Nanobody substitutions against a bacterial SnoaL-like protein

The surface this nanobody covered on its target, a bacterial SnoaL-like domain-containing protein, combined hydrophobic strand residues and a neighbouring loop with an acidic patch and the end of a helix.

Target sequence: MPINLPRPIAAYFAADRADGEAVARCFTEDAVVQDEGRTHGGRPAIAAWKADASARYAYTSEPVAMDESDGRTVVTCHLAGDFPGSPVDLRFFFRLQGDKIASLEIIP

Starting nanobody: QLQLVESGGGLVQAGGSMRLSCAASGTTGYYIIGWHRQAPGKQRELVAKIFGDSLTYDDSVKGRFTISRDNTKNTVYLQMNSLKVEDTAVYYCAAVSLGRSLRAYWGQGTQVTVSS

Co-folded model of the target and the binder:
């Protein structure tokens, strides 16, 4: 059951299924991703951040809820797969700028 | 690389209590932290996990086991009460990173033996 995501965010999740370069193109040139307490700034770093994401486990990621908080769009994704501790939910905090993502923070 | 060391296992009589500790080499707040156990001849199974503020327990241990975290010590605990012989297993701590690479880090395990 798909939820209605803003176009830049929908593009991010679609690109997430492809490769890290496709993911990086969803962001502004100077965008920042914060994940696992680490910061990845600019499109080359964001592409690298994504490049190895699925090497170890088969899993699915589905947006299941959306909310707004302090100028950010908050998407809850349900992850399920063969990783230890599956399933879990993650929250993706997007800040949009035009038709691109200016920042993304991923936290539990 | 996150390193995990379990401690606190040993021999205990049925009905007794025991607390396991999982000491991590760094912050655990960005990981799924779980206790898993493996009884002889069986597959390793999830017993309890903590992820952010979410706690989950296997039905066989609900009401008897409690997982908790002390972020100042980078340590996760499993308090085990009302122990049964079927709880006998090697208990493993695992940390799973859900970032770009989905990595799991495992401790070496600690034996828990529940005698009748």
């Amino acid at each position: 059951m798909p939820i209605n995501l803003p176009r830049p965010i929908a593009a991010y999740f679609a690109a997430d299924r492809a490769d890290g370069e496709a993911v990086a193109r969803c962001f502004t040139e100077d965008a920042v991703v914060q994940d696992e307490g680490r910061t990845h700034g600019g499109r080359p770093a964001i592409a690298a951040w994504k490049a190895d994401a699925s090497a170890r486990y088969a899993y699915t990621s589905e947006p299941v809820a959306m909310d707004e908080s302090d100028g950010r769009t908050v998407v809850t994704c349900h992850l399920a797969g063969d990783f230890p501790g599956s399933p879990v939910d993650l929250r993706f905090f997007f800040r949009l700028q035009g038709d691109k993502i200016a920042s993304l923070e991923i936290i539990p | 690389q996150l390193q995990l060391v379990e401690s606190g296992g040993g021999l205990v009589q049925a009905g007794g209590s025991m607390r396991l500790s999982c000491a991590a080499s760094g912050t655990t707040g960005y990981y799924i932290i779980g206790w898993h156990r493996q009884a002889p001849g069986k597959q390793r199974e999830l017993v309890a996990k903590i992820f952010g503020d979410s706690l989950t327990y296997d039905d066989s241990v609900k009401g008897r086991f409690t997982i908790s975290r002390d972020n100042t010590k980078n340590t996760v605990y499993l308090q085990m009460n009302s122990l049964k012989v079927e709880d006998t297993a090697v208990y493993y701590c695992a940390a799973v990173s859900l970032g770009r690479s989905l990595r799991a880090y495992w401790g070496q395990g600690t034996q828990v033996t529940v005698s009748s």

All structures and binding effects described here were computed, and none was measured. Substitutions always refer to the binder, and numbering runs sequentially along each chain, without an antibody scheme. Each mutant was built on and compared with the best design so far, initially the starting nanobody.

1. Lys49Met and Phe51Met changed CDR2, where the lysine had hydrogen-bonded to the backbone of target Gly85 and Pro87, and the phenylalanine had covered target Val88, Leu90 and Pro108. Predicted affinity stayed about the same, and neither was kept. Both methionines touched target Val88, so nonpolar contact may have offset the lost hydrogen bonds.

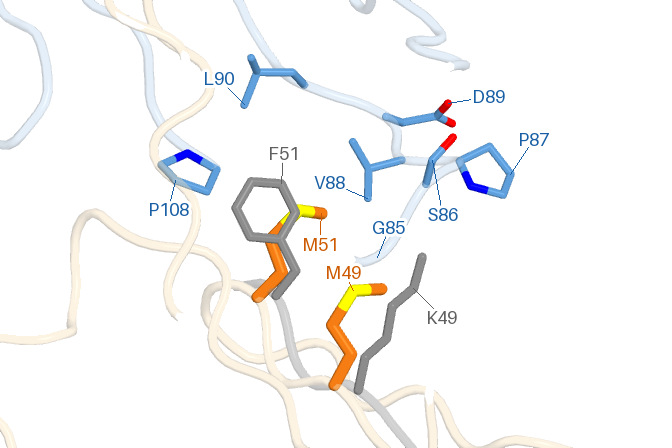
Lys49Met and Phe51Met (old side chains gray, new orange) near target Gly85, Val88 and Pro108 (blue). The close-ups each come from a single predicted structure, whose polar contacts are dashed; some don't hold up in repeat predictions, and the text doesn't count them.

2. Leu98Asn replaced a CDR3 leucine that rested against target Leu90. The mutant was predicted to bind worse. It could not be placed reliably, but a polar amide plausibly suited this hydrophobic spot poorly.

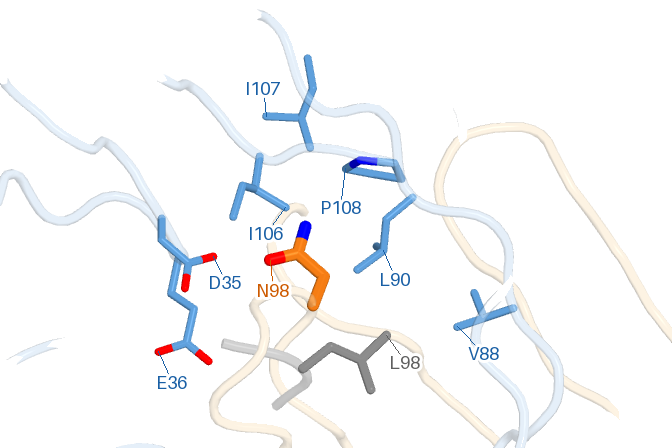
Leu98Asn near target Val88, Leu90 and Ile106.

3. Tyr30Asn, Phe51Leu and Leu102Trp altered all three CDRs. The tyrosine had touched target Glu36 and Gly37, the phenylalanine the target's Val88 patch, and the leucine target Tyr57, Tyr59 and Phe83. Predicted affinity fell. With no dependable model, the cause remained unclear.

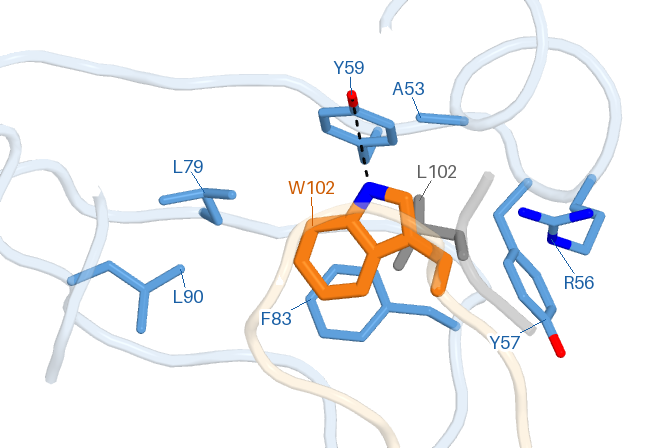
Leu102Trp among target Tyr57, Tyr59 and Phe83.

4. Ser97Pro replaced a CDR3 serine hydrogen-bonded to target Glu36. The predicted effect was strongly negative, and the binding geometry was uncertain. Proline has neither a hydroxyl nor a backbone NH and restricts the chain, so it may have both removed the bond and distorted the loop.

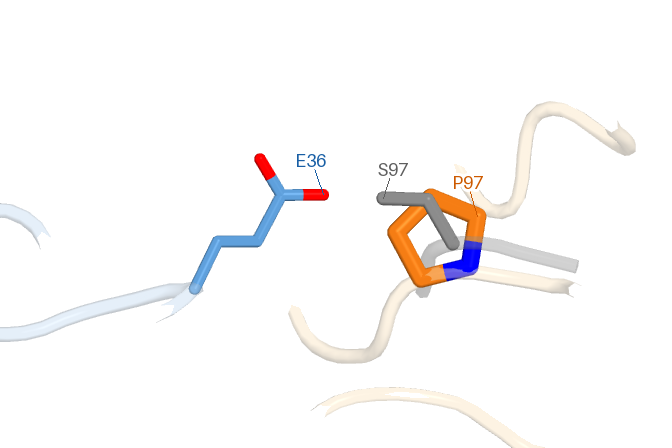
Ser97Pro beside target Glu36.

5. Tyr31Thr and Gly52Val accompanied Ser97Pro. The tyrosine had no stable partner, the glycine grazed target Pro108, and the serine bonded to target Glu36. Predicted affinity decreased sharply. No reliable complex emerged, and the proline alone could have accounted for the loss.

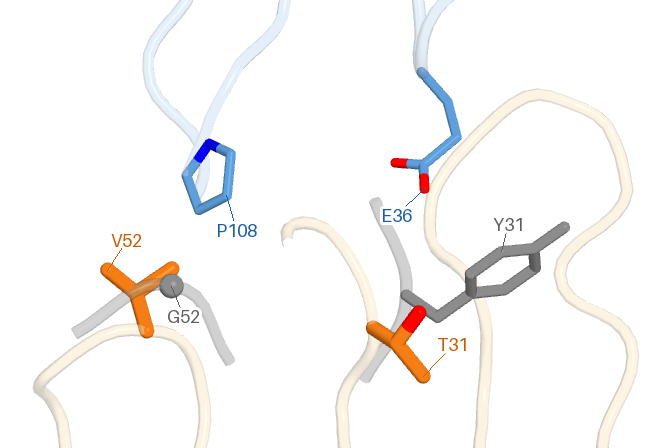
Tyr31Thr and Gly52Val with target Glu36 and Pro108.

6. Ile32Glu, Gly52Leu and Gly99Leu came together. The isoleucine had leaned on target Phe83 and Val88, while the first glycine brushed target Pro108 and the second target Asp35 and Glu36. This mutant was predicted to bind far worse. Its contacts were uncertain; charge on a hydrophobic patch and crowding at the glycine sites were both possible causes.

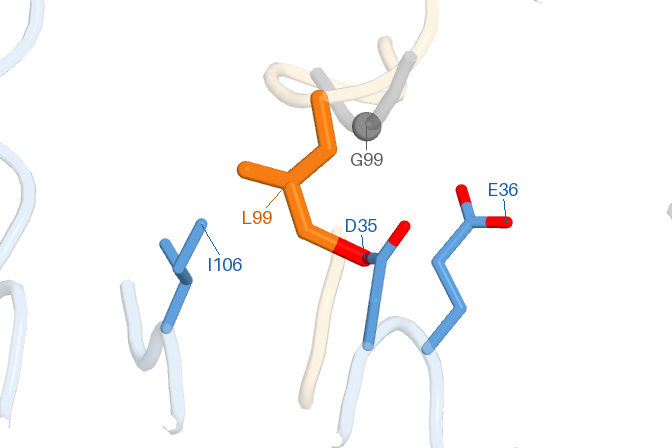
Gly99Leu near target Asp35, Glu36 and Ile106.

7. Ser101Met lengthened a CDR3 residue that only skimmed target Asp52 and Ala53. The predicted effect was about neutral, and serine stayed. Methionine merely grazed target Asp52, apparently finding little to bury itself against.

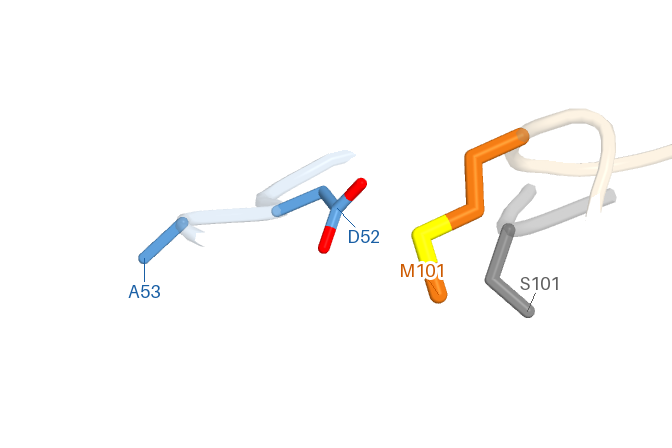
Ser101Met beside target Asp52 and Ala53.

8. Ile32Leu reshaped the CDR1 side chain lying against target Phe83 and Val88. Predicted affinity rose greatly, making this the best design so far. Leucine kept both contacts and added target Gly85, which binder Leu46 now also reached, while the backbone of binder Arg100 bonded to target Lys50. Moving the branch point one carbon outward probably let the nanobody sit more snugly.

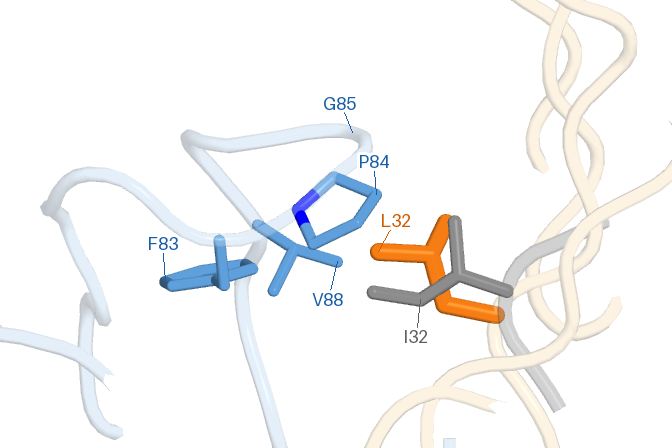
Ile32Leu against target Phe83, Gly85 and Val88.

9. Tyr30Thr, made with binder Leu32 now in place, removed a ring lying on target Glu36 and Gly37. Predicted affinity decreased. Threonine reached only the glutamate, and a new hydrogen bond from binder Arg103 to target Ser54 apparently did not make up for the smaller footprint.

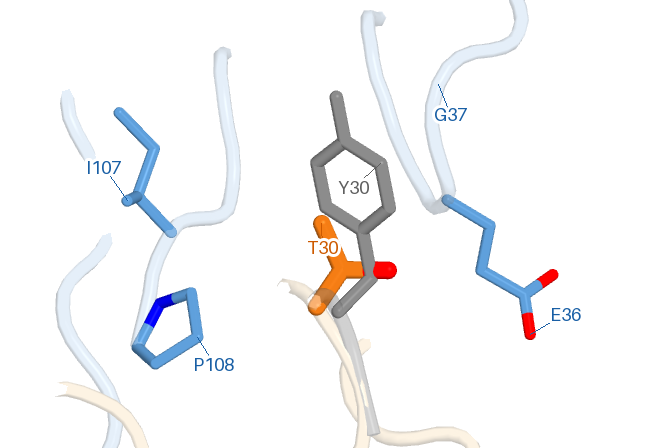
Tyr30Thr near target Glu36 and Gly37.

10. Leu102Thr put a smaller, polar residue where leucine had met target Tyr57, Tyr59 and Phe83. Predicted affinity hardly moved, so leucine was retained. Threonine still touched target Tyr59 and hydrogen-bonded to the backbone of target Arg56, suggesting an even trade of packing for polar bonds.

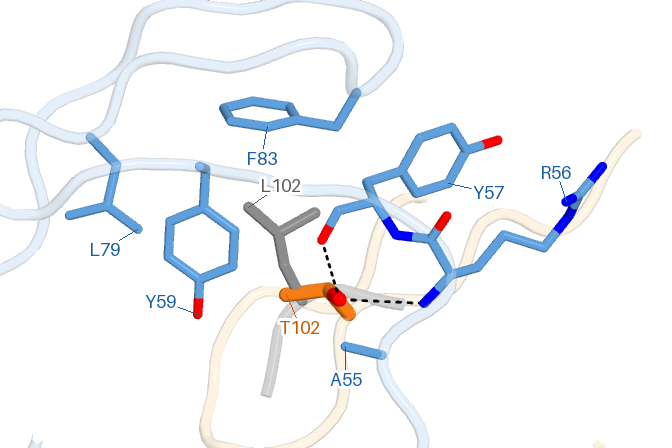
Leu102Thr near target Arg56, Tyr57 and Tyr59.

11. Gly29Ala, Val96Met and Gly99His enlarged three residues. The first glycine had grazed target Pro108, the valine sat on target Pro84, and the second glycine skimmed target Asp35, Lys50, Leu90 and Ile106. The predicted effect was negative. Histidine bonded to target Asp35 and methionine shifted to target Tyr57 and Phe83, but binder Arg100 lost its bond to target Lys50. The added bulk may have displaced CDR3.

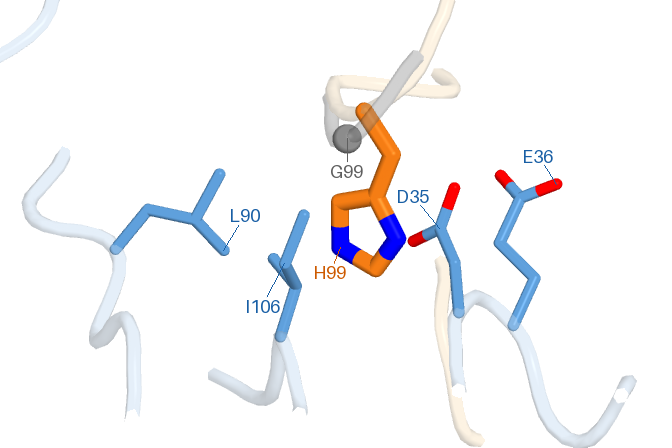
Gly99His among target Asp35, Glu36, Leu90 and Ile106.

12. Leu32Asp, Arg100Glu and Leu102Arg introduced or reversed charges. Both leucines had touched target Phe83 and its neighbours, and the arginine had lain along target Trp49 and Lys50. Predicted affinity fell steeply. No trustworthy structure resulted, though burying charges where leucines had been would probably be costly.

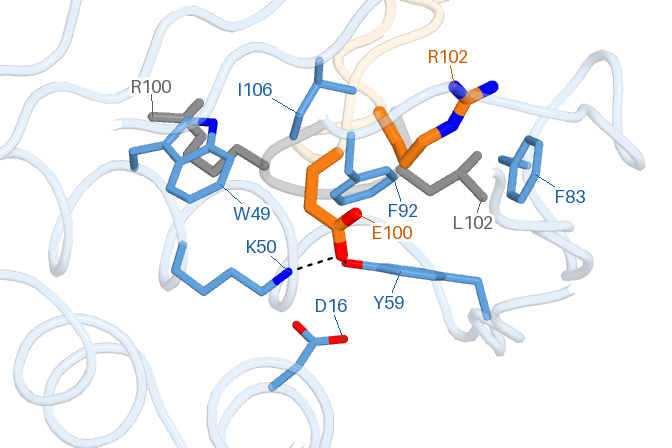
Arg100Glu and Leu102Arg near target Trp49, Lys50 and Phe83.

13. Leu32Ile restored the original residue beside target Phe83, Gly85 and Val88, while Ser97Met replaced the serine bonded to target Glu36. The pair was predicted to bind much worse and gave no clear geometry. Reversing mutant 8 might have sufficed, so the methionine's share was unknown.

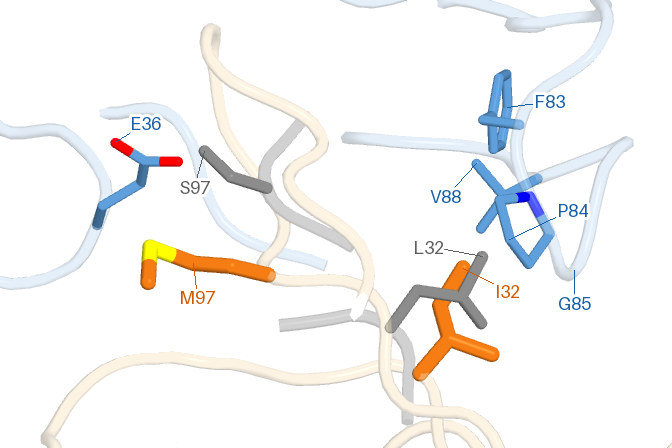
Leu32Ile and Ser97Met with target Glu36, Phe83 and Val88.

14. Val96Met, Leu98Ile and Ala104Phe reworked the hydrophobic residues of CDR3. Valine had contacted target Pro84, leucine target Leu79, Val88 and Leu90, and alanine target Tyr57 and Pro84. A large decrease in predicted affinity followed. Methionine and phenylalanine both reached target Phe83, while binder Leu32 lost that residue and target Gly85, as though the larger groups had wedged it away.

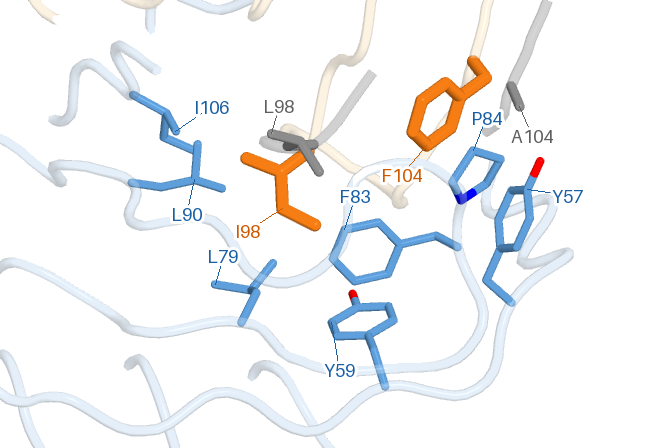
Leu98Ile and Ala104Phe near target Tyr57, Phe83 and Leu90.

15. Arg100Leu replaced an arginine that lay against target Trp49 and Lys50 and bonded through its backbone to target Asp35 and Lys50. The mutant was predicted to bind worse. Leucine reached target Phe92 and Ile106, but the Lys50 bond vanished and binder Tyr30 and Leu32 lost contacts. Local gains seemingly came at the expense of CDR1.

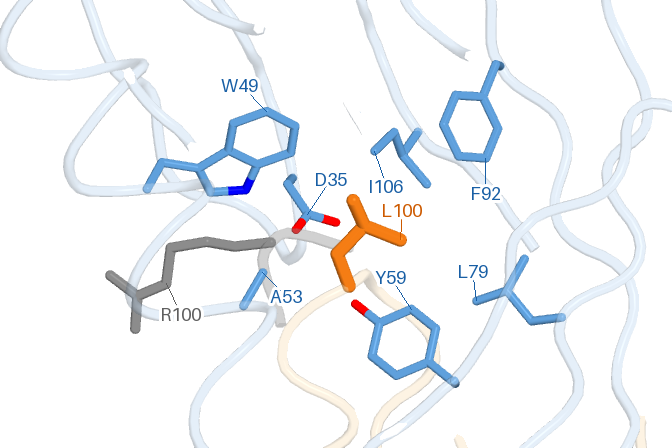
Arg100Leu among target Trp49, Phe92 and Ile106.

16. Phe51Leu, Leu98Ser and Ser101Ala trimmed two residues that had touched target Val88 and Leu90, and a serine next to target Ala53. Predicted affinity fell. The new leucine missed target Leu90 and the new serine only brushed it. As in mutant 2, polarity at binder position 98 was a plausible cause, though it was not isolated here.

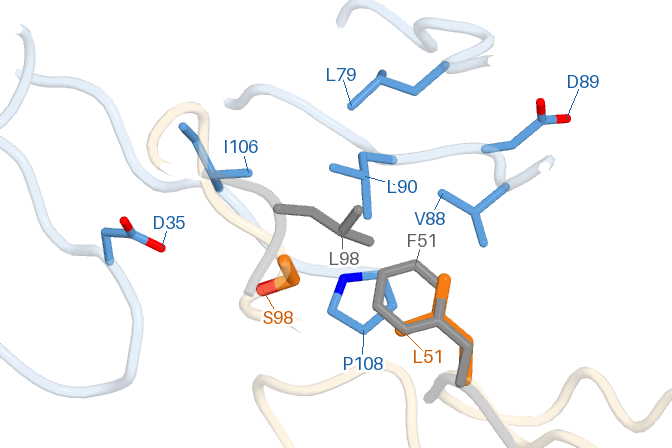
Phe51Leu and Leu98Ser near target Val88, Leu90 and Pro108.

17. Phe51Val removed the ring spanning target Val88, Leu90 and Pro108. The mutant was predicted to bind about equally well and was not kept. Valine still met target Val88 and Pro108, suggesting that a small hydrophobic group was enough.

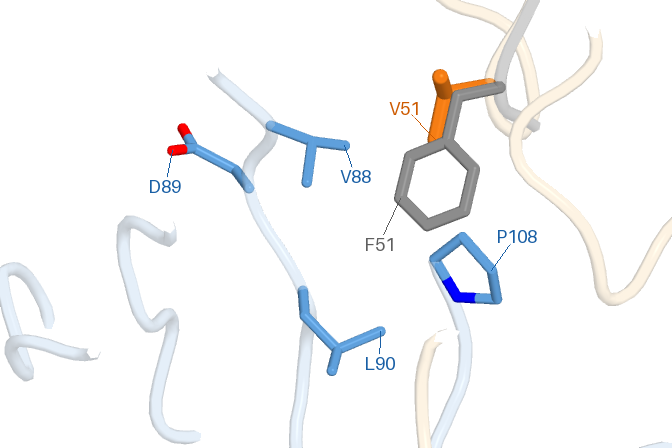
Phe51Val beside target Val88, Leu90 and Pro108.

18. Phe51Val, Leu98Val and Arg100Asn shortened two residues on the target's Val88 and Leu90 patch and the arginine along target Trp49 and Lys50. Predicted affinity increased, and all three were carried forward. Both valines kept hydrophobic contacts, asparagine hydrogen-bonded to target Lys50 and the Trp49 backbone, and binder Ser101 gained bonds to target Glu36 and Arg56. Since Phe51Val alone was neutral, the shorter CDR3 side chains may have helped that loop settle, although neither was tested separately.

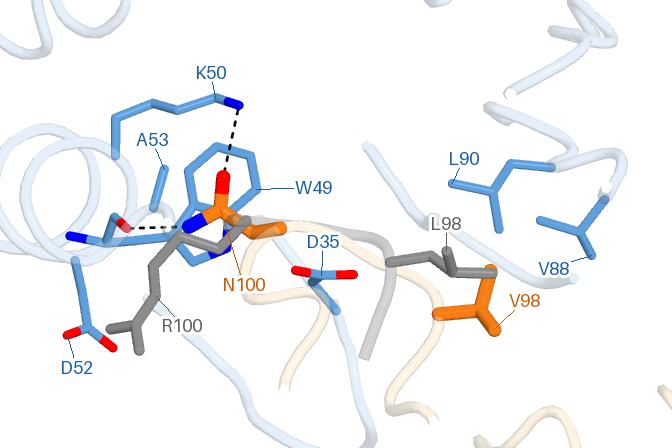
Leu98Val and Arg100Asn near target Trp49, Lys50 and Leu90.

19. Tyr31Ser and Asn100Gly replaced a tyrosine without a steady partner and the asparagine contacting target Trp49, Lys50 and Ala53. The predicted effect was positive, and both were kept. Serine bonded to target Glu36 through its side chain and backbone, while the glycine backbone bonded to target Asp35 and Lys50. The backbones of binder Val98 and Gly99 also engaged target Glu36, which binder Tyr30 left, and binder Thr27 bonded to target Arg38. Together, the smaller residues probably let the main chain approach more closely.

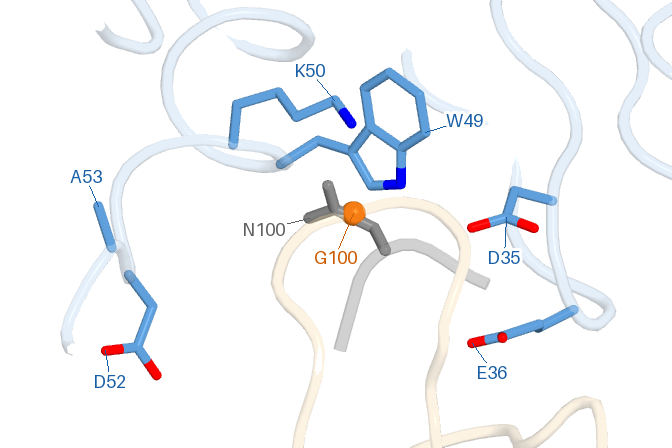
Asn100Gly near target Asp35, Trp49 and Lys50.

Mutant 19 was the best overall and was predicted to bind far better than the start. It differed from it by Tyr31Ser, Ile32Leu, Phe51Val, Leu98Val and Arg100Gly.

Final nanobody: QLQLVESGGGLVQAGGSMRLSCAASGTTGYSLIGWHRQAPGKQRELVAKIVGDSLTYDDSVKGRFTISRDNTKNTVYLQMNSLKVEDTAVYYCAAVSVGGSLRAYWGQGTQVTVSS

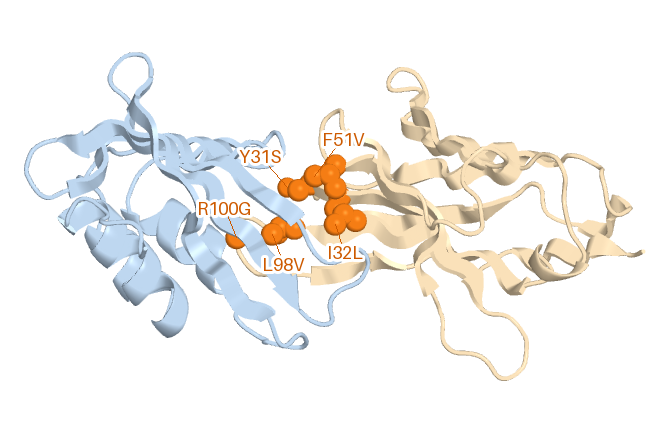
The final complex, with the target pale blue, the binder pale orange and side chains differing from the start as orange spheres.

On the hydrophobic side of this target, from Phe83 to Leu90, the predictions favored modest aliphatic side chains. Leucine at binder position 32 was the clearest preference, and valine sufficed at 51 and 98. Binder His36, Val96, Ala104 and Trp106 surrounded target Pro84, while binder Leu102 met the target's aromatic residues, although threonine was tolerated there.

Around target Asp35, Glu36 and Lys50, the predictions favored small residues offering hydroxyl or backbone hydrogen bonds: serine at binder positions 31 and 97, and glycine at 99 and 100. They disfavored proline at 97, a polar residue at 98 and leucine at 100, as well as threonine at 30 while the tyrosine there still touched the target. Charges at 32 or 102 and extra bulk at 96, 99 or 104 also looked worth avoiding, though that evidence came only from combined substitutions.